Biochemist: The target is molybdopterin oxidoreductase from Hyphomicrobiales.

Target sequence: MMARVIHAIQCIGCPIGCGGEVAVEDGVVAAMTGFTCNKGLAYAAEEVVAPKRMVTTTVRVSGGGLPLLPVVSATPVPKERIFDCLSLLRGVAVEAPVAEGAIIVADALGLGVDFRAARDISLAQ

Starting nanobody, numbered sequentially along the chain: QVQLVESGGGLVQVGGSLRLSCVVSGSFSSNAIMGWYRQAPGKRREMVADITSNGIAFYAGSVKGRFTISRDNAKKTSYLQMNNVKPEDTGVYYCRLTLIYSYWGQGTQVTVSS

The predicted pose of the binder on its target:
């Protein structure tokens, strides 16, 4: 049994900002209406079937002047894997010092996404 | 340097069980993440399971409920218990050690036969 679900999507891919509807059947785009450019079509299709988001959180630091290090994903994380990434990073600890931009977790959960330090953390006094 | 050695691979019947082990030698952070990844012929390497140093485990949806990852920090060893195996579980299984850097084993073949 195929079920069609309609999503209303506002495009953020161009200055016009067109909006429309995307029909999805069994996880596949079946139809799109209302979009005026190829960027809007591509954005809407990806948003409904493969949405991704940048992720920020903190990890524990030992030996540092601060006990928590903010980290950010280097690239967007698939929306359905964000909670897994947050849970993974809650189990991660690193040792000071840490340089801003340093990789903290490489290729998290095999997603091809690195998590990087969002600030420096020096050794504790 | 860090070396990872997998063992326990082989032939297993559909519905059967197999236990993989990975022993890590060398100097590495006790905070490292241990994991198991697999690659079937003609496919990309995929995550099977990861486990943090304090025991939080993650699984691919295709193996959840059937596979269990565990680790023994004192022995520097991770284990993958594979239960109720299916034909799609066939592939080369690699252990992984990661945090800032990723280290990989050479892989062990698992073949599921009917």
């Amino acid at each position: 049994m195929m079920a069609r679900v309609i999503h209303a999507i506002q495009c953020i891919g161009c200055p016009i900002g067109c909006g429309g509807e995307v029909a999805v059947e069994d996880g596949v785009v079946a139809a799109m209406t209302g979009f005026t450019c190829n960027k809007g079509l591509a954005y809407a299709a990806e948003e409904v079937v493969a949405p991704k988001r940048m992720v920020t959180t903190t990890v524990r630091v030992s030996g540092g002047g601060l006990p928590l290090l903010p980290v950010v994903s280097a690239t967007p994380v698939p929306k359905e894997r964000i909670f897994d990434c947050l849970s993974l990073l809650r189990g991660v600890a690193v040792e000071a010092p840490v340089a801003e931009g340093a990789i903290i977790v490489a290729d998290a959960l095999g997603l091809g996404v690195d998590f990087r330090a969002a600030r420096d953390i020096s050794l504790a006094q | 340097q860090v070396q990872l050695v997998e063992s326990g691979g082989g032939l297993v019947q559909v519905g059967g069980s197999l236990r993989l082990s990975c022993v890590v030698s060398g100097s590495f952070s006790s905070n490292a993440i241990m994991g198991w990844y697999r690659q079937a012929p003609g496919k990309r390497r995929e995550m099977v399971a990861d486990i943090t140093s304090n025991g939080i485990a993650f699984y691919a949806g295709s193996v959840k409920g059937r596979f269990t990852i565990s680790r023994d920090n004192a022995k520097k060893t991770s284990y993958l218990q594979m239960n109720n195996v299916k034909p799609e579980d066939t592939g080369v299984y690699y252990c992984r050690l990661t945090l800032i850097y990723s280290y990989w084993g050479q892989g062990t073949q698992v073949t599921v036969s009917s």

Structural biologist: Every structure and binding outcome here is a prediction, with nothing measured.

Biochemist: What does L99I do in the nanobody's CDR3?

Structural biologist: Predicted binding is essentially unchanged, so L99 stays. Isoleucine still rests against target V92, but the backbone hydrogen bond to target A106 goes, as does the salt bridge from binder R96 to target D107. A new contact between binder I33 and target V92 may compensate.

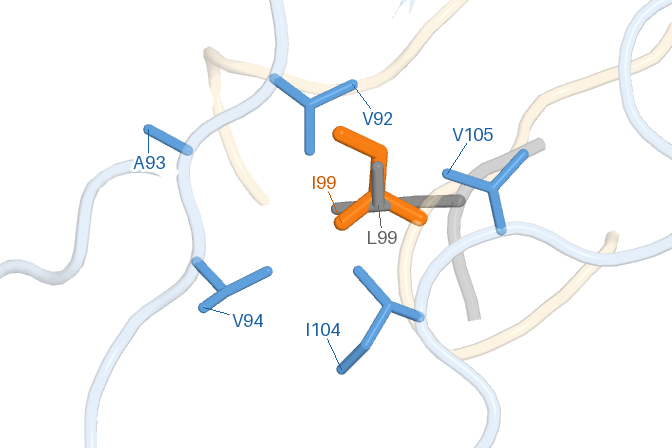
L99I near target V92, V94 and I104, with the old side chain gray, the new one orange and target residues blue. Here and below, any dashes link polar atoms that lie close in one sampled model; the text counts only contacts that most of the models share.

Biochemist: And D50S, in CDR2?

Structural biologist: It ranks better and becomes the working design. Aspartate lies against target L109, which serine hardly reaches, and binder T52 now meets target L88. Removing a charge beside a leucine may help, though the R96 salt bridge and L99's backbone hydrogen bond are lost, so the contacts leave the gain unclear.

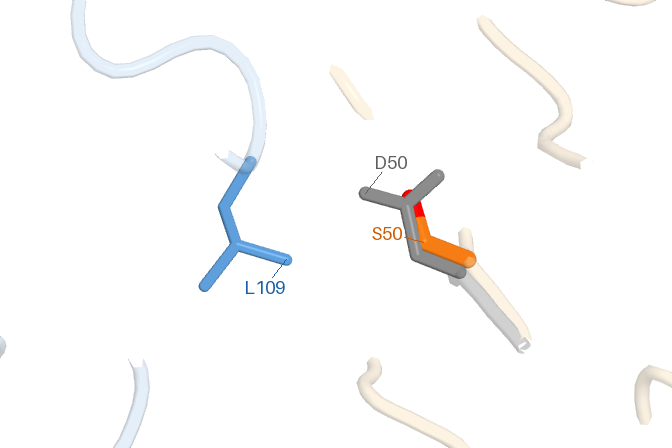
D50S beside target L109.

Biochemist: What about tryptophan in CDR3, L99W?

Structural biologist: Predicted binding is far weaker. Leucine touches target V94 in the working design, while the variant has no reliable placement. The large indole may not fit against this loop.

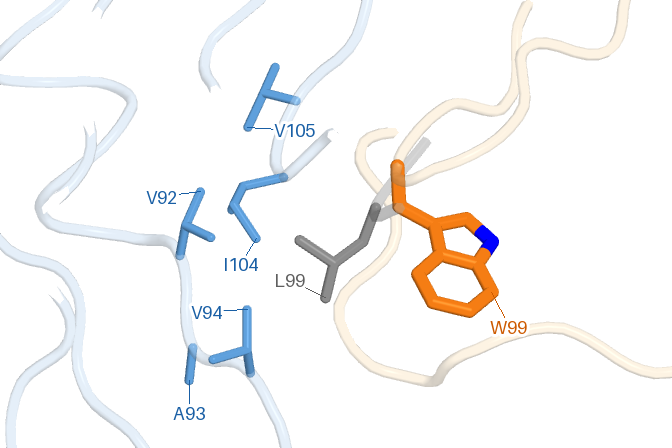
L99W with target V92, A93, V94, I104 and V105.

Biochemist: How does I33L fare in CDR1?

Structural biologist: It ranks much worse. Isoleucine reaches target L88, V92 and V105, but leucine keeps only L88. They are equal in size, so this hydrophobic patch seems sensitive to where the side chain branches.

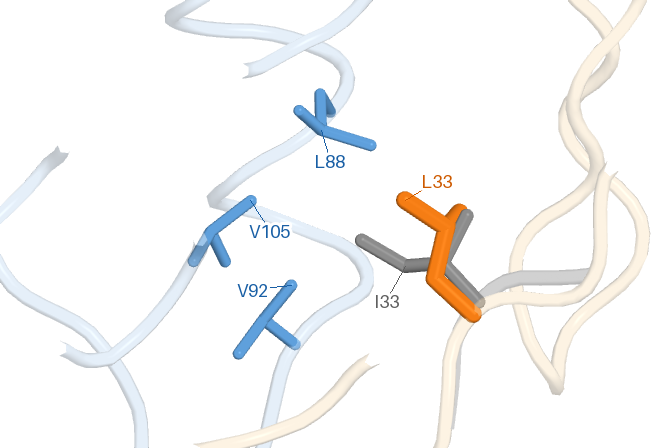
I33L with target L88, V92 and V105.

Biochemist: What happens with I100A in CDR3?

Structural biologist: It is predicted to boost binding and is carried forward. Either residue makes a backbone hydrogen bond to target I104, which needs no large side chain. Binder T52 leaves target L88, but the R96 salt bridge returns, along with hydrogen bonds from binder N31 to target A93 and binder L99 to target A106. Less bulk may let the loop settle.

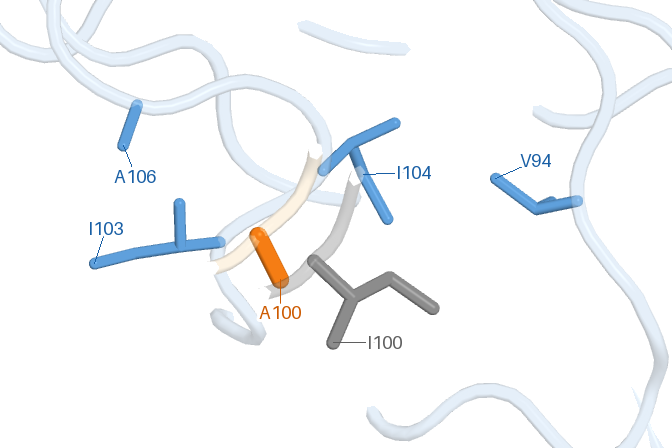
I100A with target V94, I103, I104 and A106.

Biochemist: And N31Y+T52I+T98S, touching each CDR?

Structural biologist: The predicted effect is strongly negative, with no dependable binding arrangement. In the working design, N31 hydrogen-bonds to the backbone of target A93, T52 sits against target G91, and T98 grazes target A106. This variant alone cannot single out a cause.

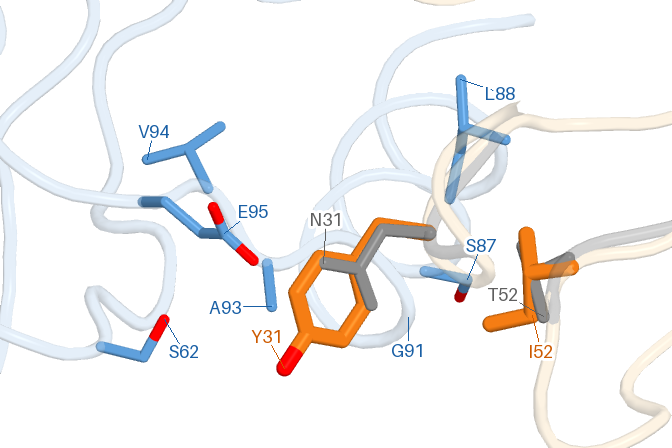
N31Y and T52I, overlaid on the earlier pose, near target L88, G91 and A93.

Biochemist: What does T52I do by itself?

Structural biologist: It ranks far worse and cannot be placed with confidence, so it could account for the previous result. Threonine faces G91 of the target helix, where the lack of a side chain allows a close approach. Isoleucine may crowd that spot, and it also removes a hydroxyl.

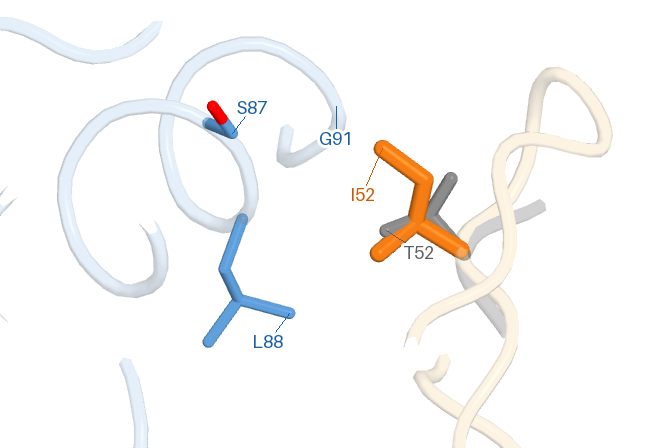
T52I, overlaid on the earlier pose, with target S87, L88 and G91.

Biochemist: How about N31D in CDR1?

Structural biologist: Predicted binding is weaker. Aspartate still touches target A93 but loses the hydrogen bond to its backbone. Asparagine's amide can donate such a bond and a carboxylate cannot, which probably leaves a poorly matched charge.

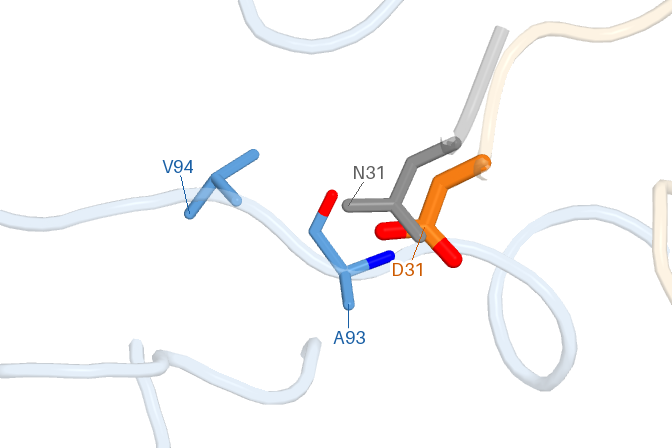
N31D beside target A93 and V94.

Biochemist: And T52I+T98G+Y101A?

Structural biologist: That is predicted to destabilize the complex greatly, leaving its geometry uncertain. Beforehand, binder T98 only brushes target A106 and binder Y101 has no consistent contact. T52I, facing target G91, is damaging enough alone, so we learn little about the others.

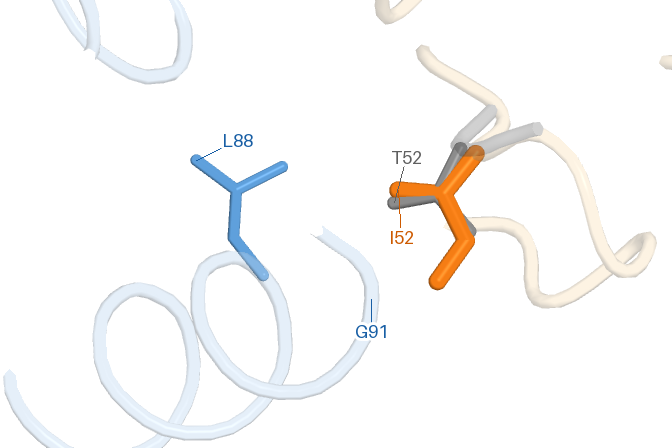
T52I, overlaid on the earlier pose, near target L88 and G91.

Biochemist: What comes of F58Y+L99F+S102D?

Structural biologist: It ranks about level and is not kept, but the nanobody sits differently. In CDR2, F58 covers target D84, S87, L88 and L109. Tyrosine keeps the leucines, trades the others for V105, A106 and A108, and hydrogen-bonds to the A106 backbone. Binder F99 moves from target V92 and A106 to V98 and A102, with a backbone bond to I103, while binder D102 has no lasting contact. These results may not transfer to the original pose.

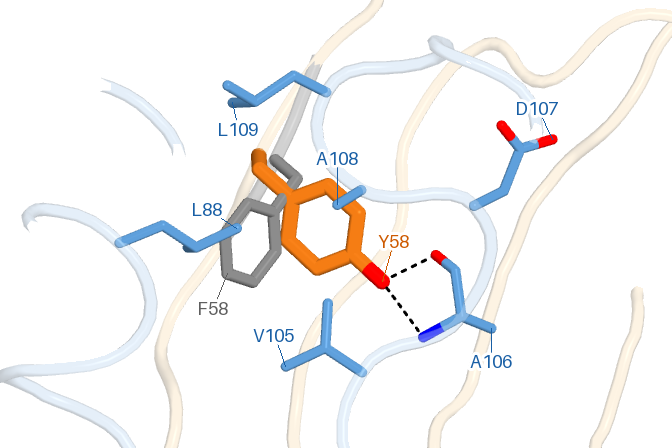
F58Y, with the old binder overlaid on the new pose, near target L88, A106 and L109.

Biochemist: What about I33L now that A100 is present?

Structural biologist: It is predicted to diminish binding, though less severely than before. Isoleucine touches target L88 and V105 here, and leucine loses V105, again suggesting that shape matters.

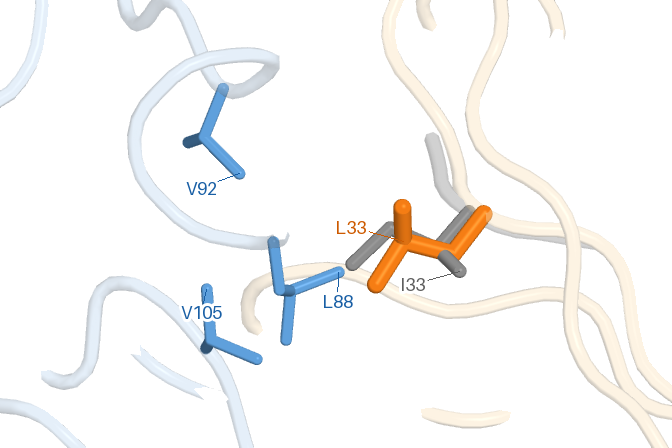
I33L near target L88, V92 and V105.

Biochemist: And T52L in CDR2?

Structural biologist: Predicted binding is much weaker, with no trustworthy pose to replace threonine's contact with target G91. Leucine and isoleucine branch differently yet fare alike, which points to excess size or the missing hydroxyl.

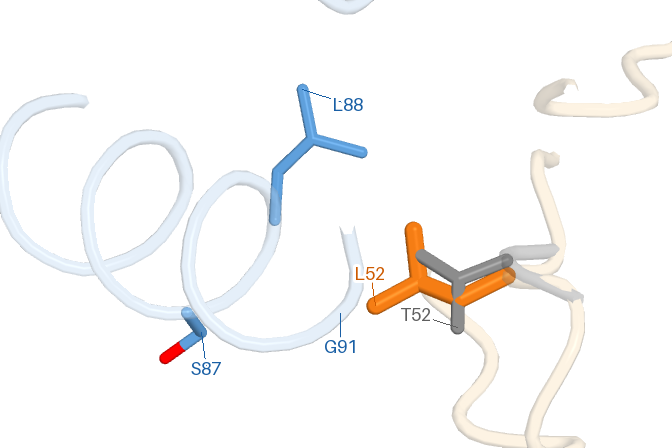
T52L, overlaid on the earlier pose, with target S87, L88 and G91.

Biochemist: How does I33W do?

Structural biologist: It ranks far worse, and no clear docking emerges. Isoleucine fits against target L88 and V105, where a broad, rigid ring probably cannot. Hydrophobicity alone appears insufficient.

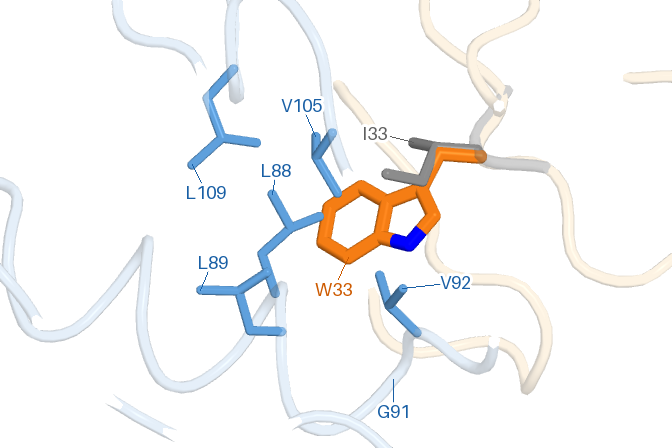
I33W, overlaid on the earlier pose, near target L88, V92 and V105.

Biochemist: What about R96V in CDR3?

Structural biologist: The predicted effect is sharply negative. Arginine forms a salt bridge with target D107 and hydrogen-bonds to the backbone of A106 and D107. Short, uncharged valine makes no stable contact, and binder T52 regaining target L88 does not offset that. Since earlier variants tolerate losing the salt bridge, arginine's reach and backbone bonds probably matter too.

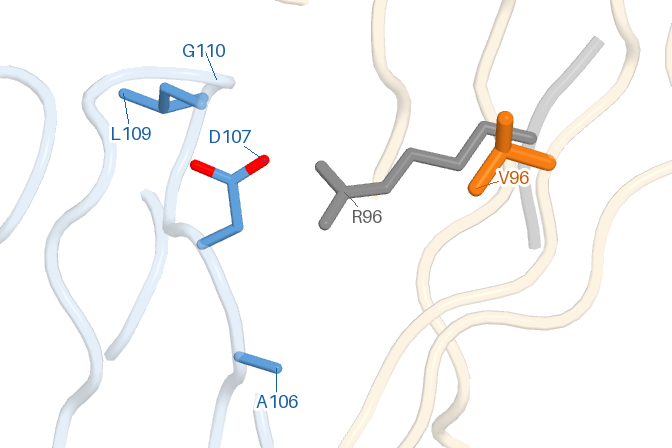
R96V with target A106, D107, L109 and G110.

Biochemist: And N31Y+S50D+S102Q?

Structural biologist: It is predicted to stabilize the complex and becomes the working design. Y31 gives up the hydrogen bond to target A93 but lies across both V92 and A93. The restored D50 meets target L109, and Q102 reaches target D107 where serine only skimmed A106. Binder T98 takes over from R96 in bonding to the target A106 backbone. Broader coverage may explain the gain, but no single mutation can be credited.

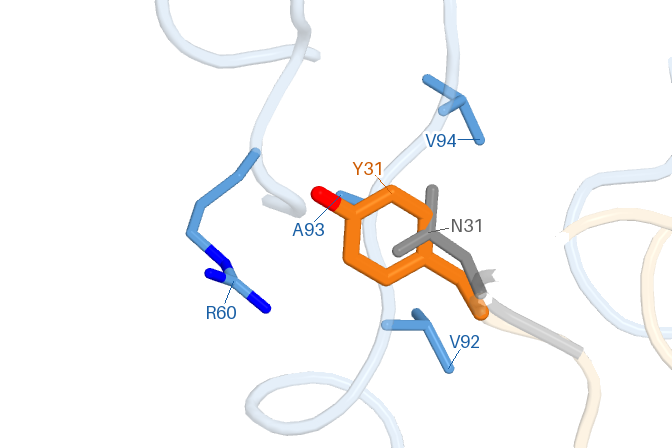
N31Y with target R60, V92, A93 and V94.

Biochemist: What follows from Y31W+F58H+Q102Y?

Structural biologist: Predicted binding is far weaker, and the placement is unresolved. The mutations disturb Y31 on target V92 and A93, F58 on the target helix and L109, and Q102 on target D107. Polar histidine may suit the leucines poorly, but that mutation is not isolated.

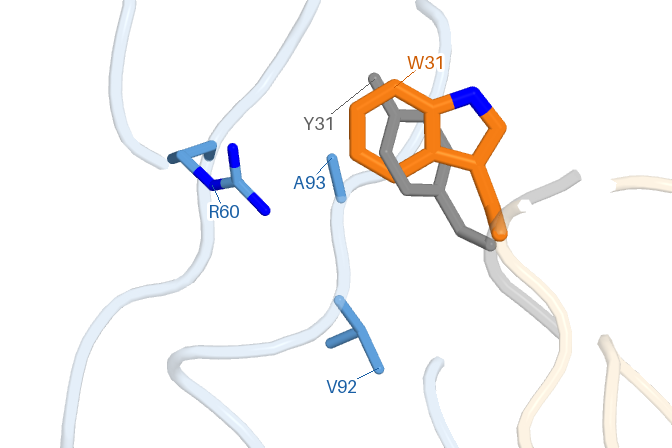
Y31W, overlaid on the earlier pose, with target R60, V92 and A93.

Biochemist: And Y31W alone?

Structural biologist: The predicted effect is neutral, so tyrosine stays. Tryptophan keeps target V92 and A93 and adds R60, on a strand, without evident benefit. That shifts suspicion for the previous result toward F58H, Q102Y or the combination.

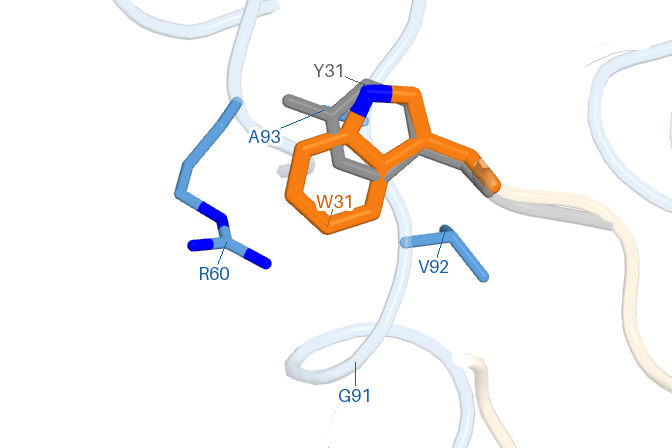
Y31W near target R60, G91, V92 and A93.

Biochemist: How does F58N fare?

Structural biologist: It is predicted to diminish binding greatly, with no credible pose. Phenylalanine spans D84, S87 and L88 on the target helix and L109 on a neighboring loop. Small, polar asparagine probably cannot cover that surface.

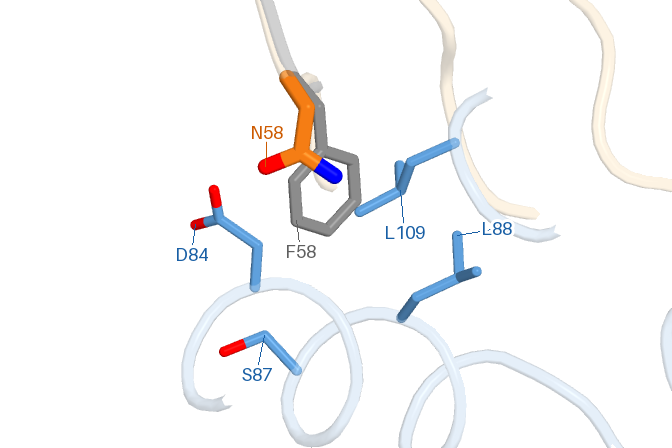
F58N, overlaid on the earlier pose, with target D84, S87, L88 and L109.

Biochemist: What about Y31F?

Structural biologist: Predicted binding is about the same, and Y31 remains. Phenylalanine keeps target A93 but loses V92, so neither that contact nor the hydroxyl seems essential.

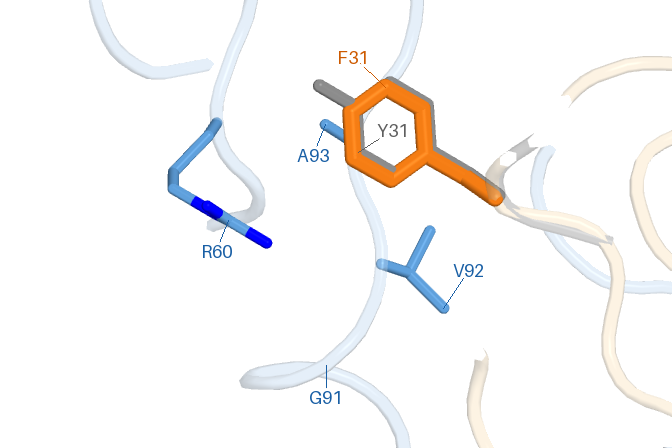
Y31F with target R60, G91, V92 and A93.

Biochemist: Which design comes out best overall?

Structural biologist: The one carrying N31Y+I100A+S102Q, with position 50 back to aspartate. It ranks far better than the start, and its interface is predicted with confidence.

Final sequence: QVQLVESGGGLVQVGGSLRLSCVVSGSFSSYAIMGWYRQAPGKRREMVADITSNGIAFYAGSVKGRFTISRDNAKKTSYLQMNNVKPEDTGVYYCRLTLAYQYWGQGTQVTVSS

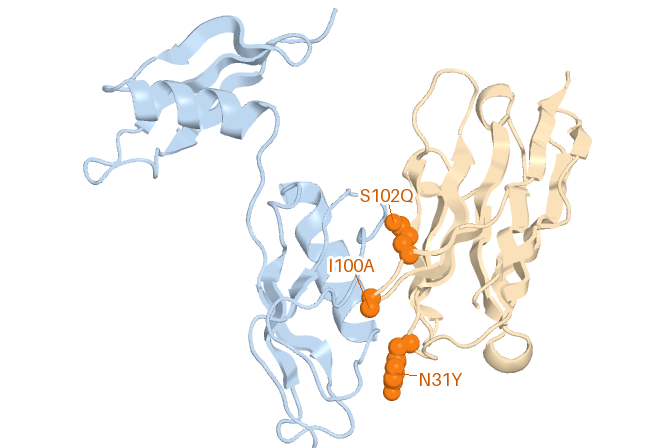
The final complex, with the target pale blue, the binder pale orange and side chains that differ from the start as orange spheres.

Biochemist: So what does this target want from a binder?

Structural biologist: The predictions favor closely fitted hydrophobic side chains over its L88, V92 and L109. On the binder, that means isoleucine at 33, phenylalanine at 58 and leucine or isoleucine at 99, with a compact threonine at 52 facing target G91. Framework Y37 and M47 also contact target G110 and L109, respectively, but were not varied.

Along the target loop from I104 to D107, they favor arginine at binder 96 and backbone hydrogen bonds from 99 and 100, with alanine preferred to isoleucine at 100. Binder 31 accepts tyrosine, phenylalanine or tryptophan beside target A93. Glutamine at 102 belongs to the best combination but is unproven alone, and the preference at 50 is unsettled.

The predictions argue against leucine or tryptophan at binder 33, larger aliphatic residues at 52, asparagine at 58, valine at 96, tryptophan at 99 and aspartate at 31.